# A minibinder against a bacterial KilA-N DNA-binding domain-containing protein

Target sequence: MKKTAVIPIERIEKSILVIRSKKVMIDADLAVLYGVTTKRLNEQVKRNKGRFPEDFMFKLTKREKQEVVAKCDHLSRLKFSPVLPNAFTEHGAVMLASVLNSKRAIETSLLVVRAFVRLREILSTHKELASKLKELELRIETHDEQIMAIFEAINQLLTPPEKPIKKIGFIVGE

Starting binder sequence: MKTQAEYYSELAKAFDNAKNAKEMLKELLKFEKEAQNFNEEDRAIALKVLAIYYALVKLQEEKEEKEKKKKGKKKGKKGGKN

The two are predicted to dock like this:
């Protein structure tokens, strides 16, 4: 393949499993989406263990792994691995993007979260949201590349780029 | 006293329980205010997490607003000449 393909949201949705009554994605699938190896992903989890409560991540039991492999064709490769995978909720996927320090991980995390929750019904703008986004924009003047990548990802999902970067891309009456 | 694990678990619960964007924004602002008291490393990571959640709220609002405008424009131009 000469180009990196854009992953359609439907393929991301096929990677979402239900384990322990929670929607999760396993480490190997997230690693592919975030453009890192599973080893690197789990190294970052270990370094940031205190930021991954059980609501964010858990390790599969041997039985859970066997059930997943039996039910999911795309995970058949795990059958031969002695390692028990880590499973991540949508919040765990957000935390992973935040600690991997990777532009691709941050950009992809918005798609991953959307696939987890589907489009939330979020209504109504108000001044507080616009003010908060402006405040965040000012704080990134210190050139935190990870936060800038978040704003870049937003721009990719919004209106076509006929408009240059509005220093504000916030809700202002329209 | 609150550990990082407790902070993020509470944040996840608040995000999951929020019924609309207004409620979600209120919760995110609360968690951001709390993060102001963290050491620099913990605060930096918390701000990245919160920025992603703010971006999700913003994207949802922008998407719904764009859908409204697209629907209105597709119905045609309004020539109010009266």

The site on this KilA-N domain-containing protein combined nonpolar side chains, including Phe56, Val94, Met95, Val99 and Leu110, with polar and charged ones such as Arg51, Asp55, His91 and Arg114. The 82-residue starting binder met it mainly through helices 1 and 3, with additional contacts from helix 2. Every effect reported here rests on a model's assessment of a predicted interface, so structures and outcomes alike were computed, not measured.

## The length of helix 3

The mutant p.Ala44Lys was about as likely to bind as the starting design, by the model, and was not kept. Neither alanine nor lysine at this helix 3 position held a steady contact with the target. The pose shifted and binder Lys63 moved away from the like charge of target Arg114, without evident benefit.

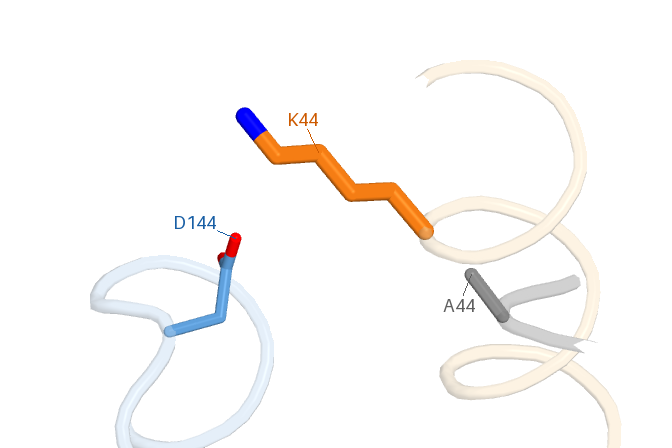
The p.Ala44Lys edit with target Asp144, in the close-up colours of gray for the old side chain, orange for the new and blue for the target. Only one of the repeated predictions is pictured each time, with dashes for its possible hydrogen bonds; only those that persist from model to model count as bonds in the text.

With p.Val49Ala, the model rated binding far less likely, and the starting design remained the running best. Binder Val49, in helix 3, had rested against target Met95, whereas the mutant could not be placed reliably. Removing two methyl groups probably left a nonpolar contact underfilled.

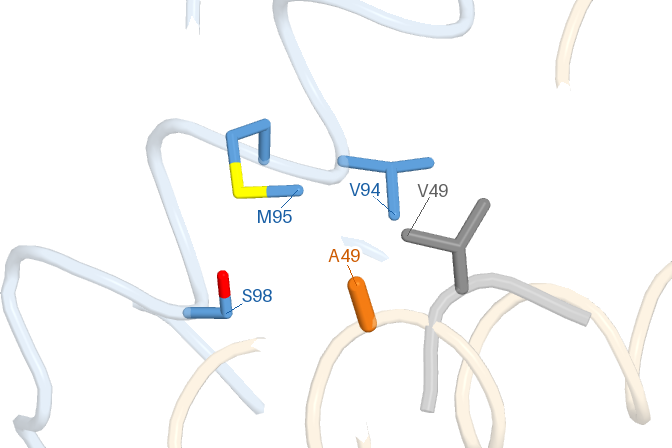
The p.Val49Ala edit with target Val94, Met95 and Ser98.

The pair p.Val57Ala + p.Leu59Glu was more likely to bind, by the model, and became the running best. In helix 3, binder Val57 had touched target Leu129, and binder Leu59 had touched target Leu157 and Leu158. In the shifted pose, Ala57 had no stable partner, Glu59 formed a salt bridge with target Arg114, and binder Lys63 no longer lay near that arginine. Better charge pairing was a plausible cause, although the two edits were not separated.

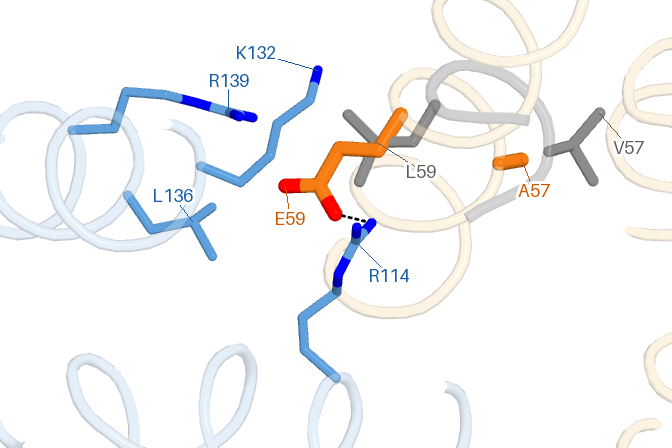
The p.Val57Ala + p.Leu59Glu edits with target Arg114, Lys132, Leu136 and Arg139, the old binder overlaid on the new pose.

## Helix 1 and the margins of the interface

For p.Ala5Lys + p.Tyr8Asn, the predicted likelihood of binding rose, and both helix 1 edits were carried forward. Binder Lys5 kept the alanine's backbone hydrogen bond to target Gly50 and its contact with Pro53, while adding packing against Gly50 and Phe52. Binder Tyr8 had leaned on target Arg51, Phe56 and Met95; Asn8 retained the latter two and hydrogen-bonded to the Arg51 backbone. Binder Glu41 also gained a salt bridge to Arg51. The smaller amide may have allowed a closer polar fit, but either edit could have been responsible.

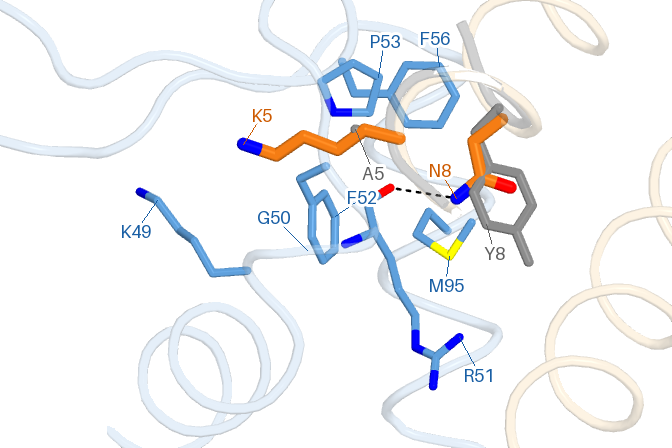
The p.Ala5Lys + p.Tyr8Asn edits with target Gly50, Arg51, Phe52, Pro53, Phe56 and Met95.

The model judged p.Gln4Met + p.Phe15Met much less likely to bind than the running best, and the pair was dropped. In helix 1, binder residue 4 only grazed target Gly50 and Arg51, before and after. Phe15 had no steady contact by this stage, and Met15 merely brushed target His91. These small differences did not explain the decline.

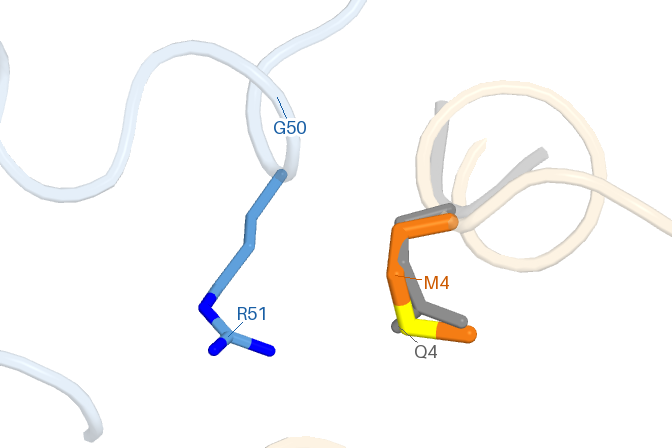
The p.Gln4Met edit with target Gly50 and Arg51, the old binder overlaid on the new pose.

The edit p.Lys13Arg left the modelled chance of binding essentially unchanged and was not adopted. Binder Lys13, in helix 1, had made only glancing contact with target Asp55. Arginine preserved the charge but found no lasting partner, consistent with a peripheral position.

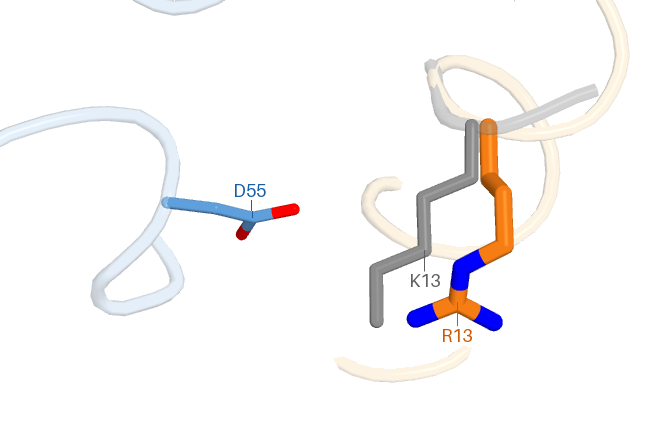
The p.Lys13Arg edit with target Asp55.

The mutant p.Ala51Gly came out more likely to bind in the model and became the running best. Neither residue at this helix 3 position made steady contact with the target, so the contacts offered no explanation. Glycine usually destabilizes helices, which made the result a poor basis for a general rule.

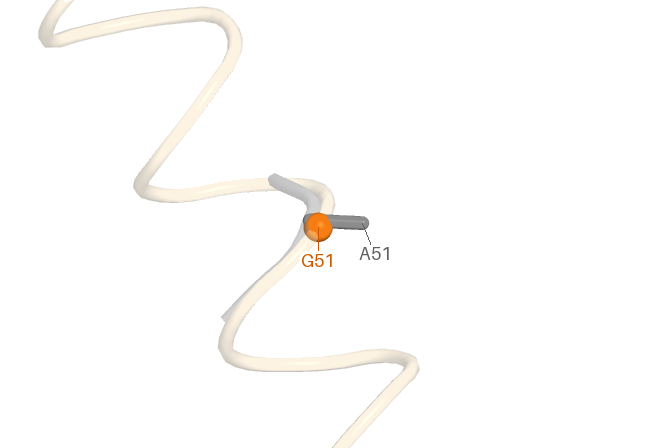
The p.Ala51Gly edit, with no target residue close enough to be drawn.

## Contacts around target Arg51, Phe56 and His91

Binding became far less likely, by the model, with p.Asn8Ile + p.Tyr53Ser, and neither edit was kept. Binder Asn8 had hydrogen-bonded to the target Arg51 backbone, while binder Tyr53, in helix 3, had hydrogen-bonded to target His91 and packed against His91 and Val94. No dependable pose emerged for the mutant. Isoleucine lacks a hydrogen-bonding side chain and serine has little of tyrosine's reach, so either loss could have mattered.

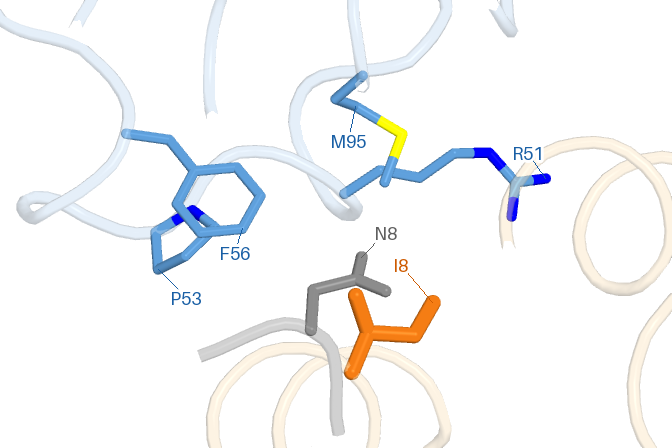
The p.Asn8Ile edit with target Arg51, Pro53, Phe56 and Met95, the mutant overlaid on the earlier pose.

The single edit p.Ala12Ile sharply reduced the predicted likelihood of binding and was discarded. Binder Ala12, in helix 1, had nestled against target Phe56 and His91; with isoleucine, the model did not settle on a placement. The space beside the two rings was probably too tight for a larger, branched side chain.

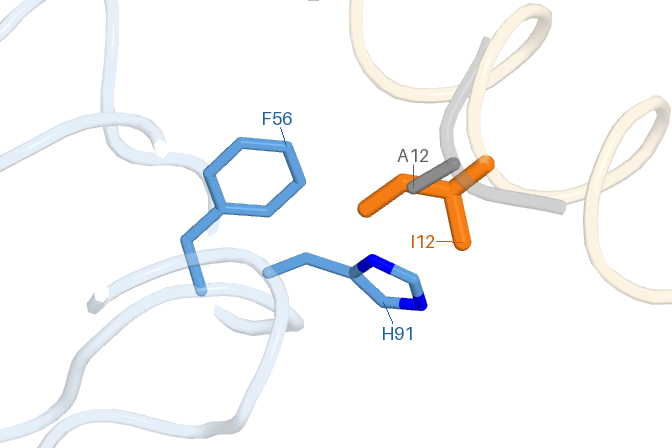
The p.Ala12Ile edit with target Phe56 and His91.

The mutant p.Glu41Gln + p.Asp42Ile was also much less likely to bind, by the model, and was set aside. Both helix 3 acids had formed salt bridges with target Arg51, and without them the pose was uncertain. Losing the negative charge around that arginine was a likely cause, though the share of each acid was unresolved.

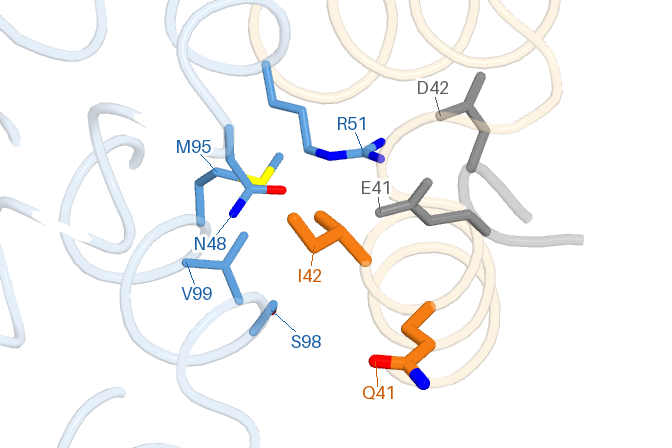
The p.Glu41Gln + p.Asp42Ile edits with target Asn48, Arg51, Met95, Ser98 and Val99, the mutant overlaid on the earlier pose.

Combining p.Ala12Ile + p.Glu41Asn made predicted binding far less likely, so the running best stood. The edits enlarged the binder residue facing target Phe56 and His91 and removed a charge paired with target Arg51, and no reliable complex resulted. Because Ile12 alone had caused a large drop, the mutant revealed little about Glu41.

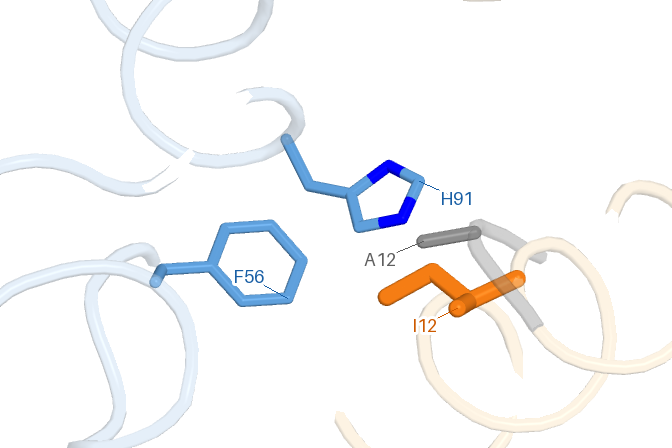
The p.Ala12Ile edit with target Phe56 and His91.

For p.Ala12Gly + p.Asp16Tyr, the model again found binding much less likely, and the pair was rejected. Binder Asp16, in helix 1, had touched and hydrogen-bonded to target His91, despite lying near the like charge of target Glu90. The mutant lacked a trustworthy pose. Glycine removed the methyl group that had met target Phe56 and His91, and tyrosine put a bulky ring in place of the carboxylate; either might have disturbed the fit.

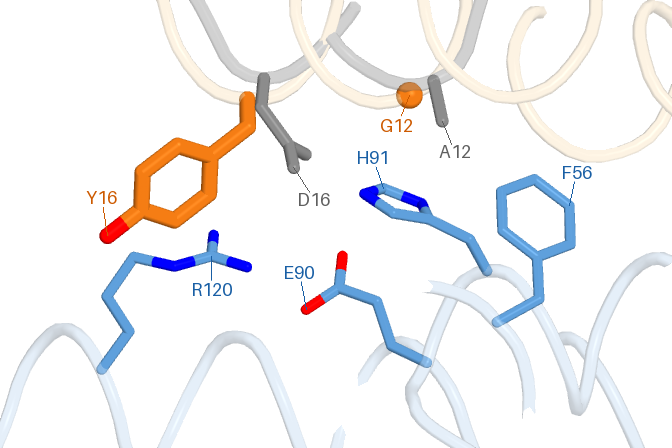
The p.Ala12Gly + p.Asp16Tyr edits with target Phe56, Glu90, His91 and Arg120.

The pair p.Lys5Gln + p.Ala12Val fell far below the running best in modelled likelihood of binding and was not retained. Binder Gln5 kept the backbone hydrogen bond to target Gly50 and the Pro53 contact, but lost packing against Gly50 and Phe52. Val12 still met target Phe56 and His91. Binder Gln4 gained a hydrogen bond to target Arg51, while binder Asn8 lost target Met95, suggesting that helix 1 sat slightly differently.

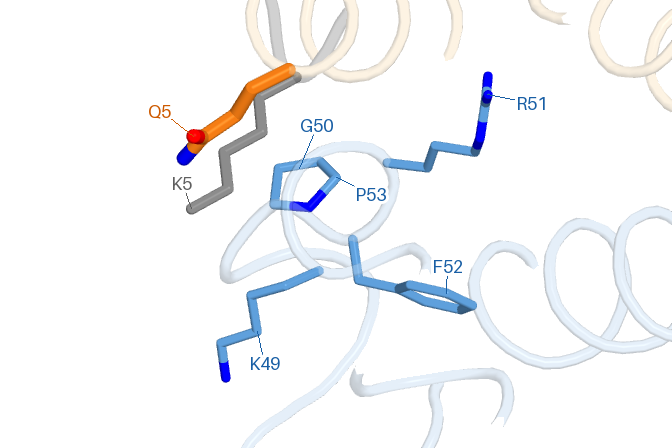
The p.Lys5Gln edit with target Lys49, Gly50, Arg51, Phe52 and Pro53.

## The contact faces of helices 3 and 1

With p.Ile45Glu, the binder was far less likely to bind, by the model, and isoleucine was retained. Binder Ile45, in helix 3, had lain against target Arg51 and Val99; glutamate touched only Arg51, without a salt bridge. The pose moved, separating binder Glu41 from Arg51 and binder Val49 from target Val94. The position appeared to need nonpolar packing despite the nearby positive charge.

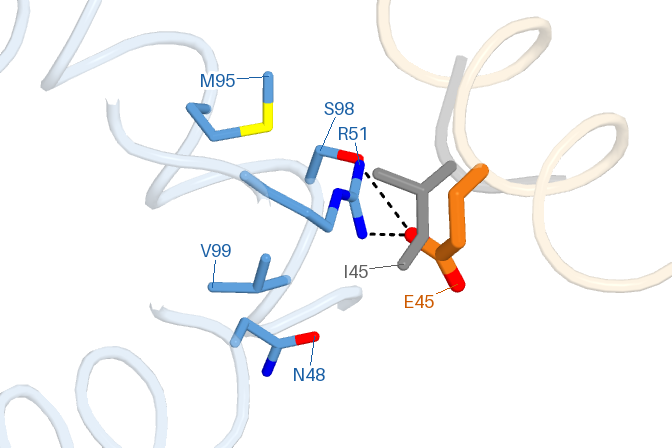
The p.Ile45Glu edit with target Asn48, Arg51, Met95, Ser98 and Val99.

The model rated p.Tyr53Trp + p.Glu59Ile much less likely to bind, and both edits were dropped. In a shifted pose, binder Trp53 added target Glu90 and Val113 to the tyrosine's contacts with His91 and Val94, but lost the His91 hydrogen bond. Ile59 only skimmed target Arg114, with no salt bridge, and binder Asn8 exchanged target Met95 for Pro53. Broader packing apparently did not replace the two polar interactions.

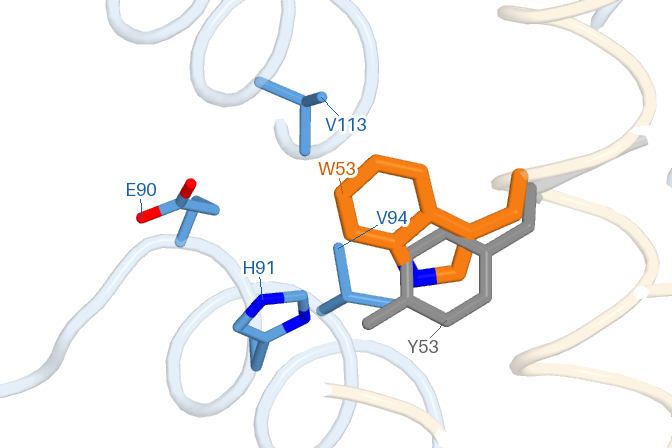
The p.Tyr53Trp edit with target Glu90, His91, Val94 and Val113, the old binder overlaid on the new pose.

A steep fall in the predicted chance of binding followed p.Ala12Phe + p.Glu59Phe, which was not kept. Binder Phe12 still contacted target Phe56 and His91, but Phe59 gave up the salt bridge and hardly reached target Arg114. As the pose shifted, binder Asn8 gained target Pro53 and binder Ser9 lost its hydrogen bond to target Asp55. Crowding and lost charge pairing could both have contributed.

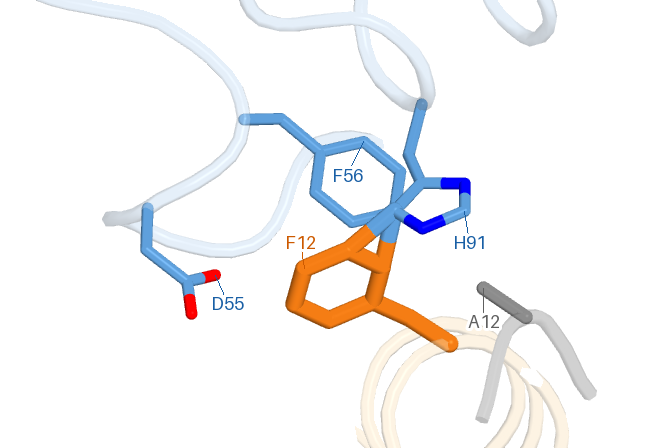
The p.Ala12Phe edit with target Asp55, Phe56 and His91.

The mutant p.Ala12His was far less likely to bind in the model and was discarded. Binder His12 touched target Asp55 as well as the alanine's partners, Phe56 and His91, but the hydrogen bond from binder Ser9 to Asp55 disappeared. As with isoleucine, the added bulk seemed to disrupt a close fit.

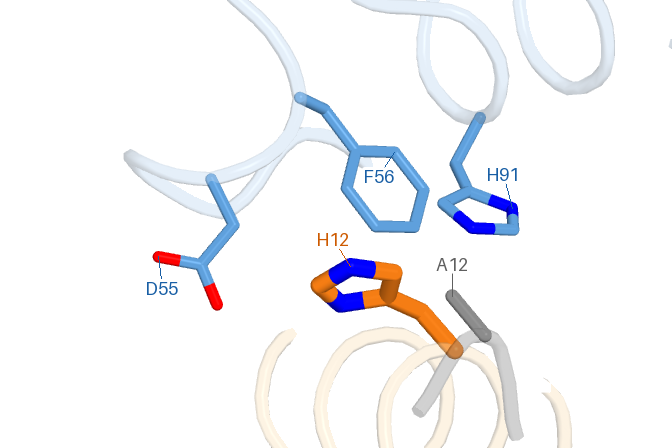
The p.Ala12His edit with target Asp55, Phe56 and His91.

On its own, p.Lys5Gln was about as likely to bind as the running best, by the model, and lysine stayed. Binder Gln5 preserved the backbone hydrogen bond to target Gly50 and the packing against Phe52 and Pro53, trading packing on Gly50 for a hydrogen bond to the Phe52 backbone. A positive charge therefore seemed unnecessary here, which pointed to Val12 as the main liability in p.Lys5Gln + p.Ala12Val.

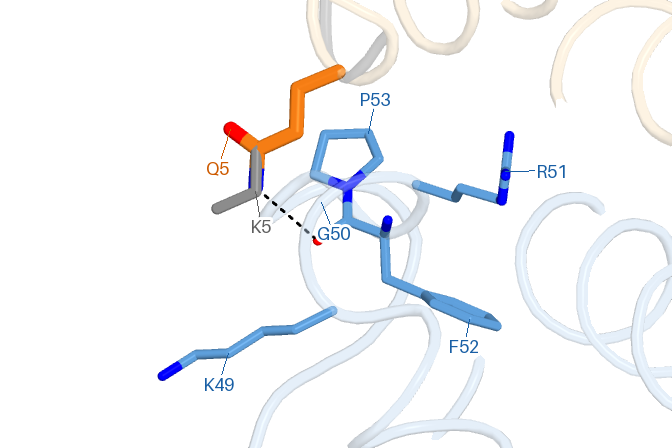
The p.Lys5Gln edit with target Lys49, Gly50, Arg51, Phe52 and Pro53.

## The interface as a whole

The best design overall carried p.Ala5Lys + p.Tyr8Asn + p.Ala51Gly + p.Val57Ala + p.Leu59Glu. By the model, it was far more likely to bind than the starting design, and its interface was predicted with confidence.

Final binder sequence: MKTQKEYNSELAKAFDNAKNAKEMLKELLKFEKEAQNFNEEDRAIALKVLGIYYALAKEQEEKEEKEKKKKGKKKGKKGGKN

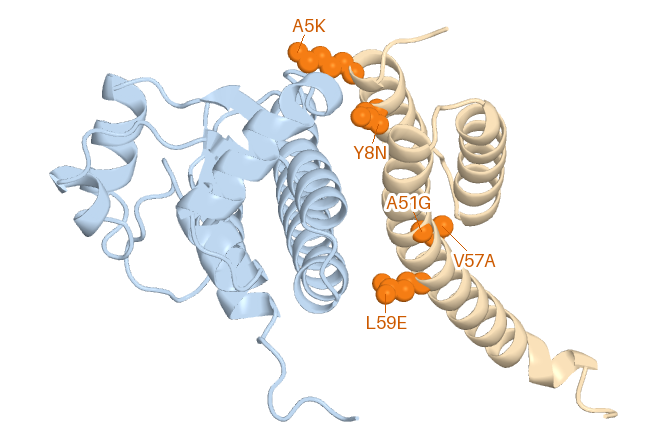
The whole final complex, with the target pale blue, the binder pale orange and side chains that differ from the start as orange spheres.

On binder helix 1, the predictions favored alanine at position 12, against target Phe56 and His91. Position 5 accepted lysine or glutamine along target Gly50 to Pro53. The favored design also placed small hydrogen-bonding side chains at Asn8, Ser9 and Asp16, facing the target's Arg51 backbone, Asp55 and His91, respectively.

On helix 3, they favored nonpolar Ile45 and Val49 over target Val99, Val94 and Met95, with Tyr53 hydrogen-bonded to target His91. Binder Ile52, Ala55 and Leu56 continued this nonpolar face but were not varied. Charge pairs flanked it: binder Glu41 and Asp42 with target Arg51, binder Glu59 with target Arg114, and binder Lys63 with target Glu121.

The clearest changes to avoid, according to the predictions, were extra bulk at binder position 12, an acid at 45 and a reduction to alanine at 49. Replacing Tyr53 or removing the acids facing the two target arginines was also disfavored, though only in combined edits.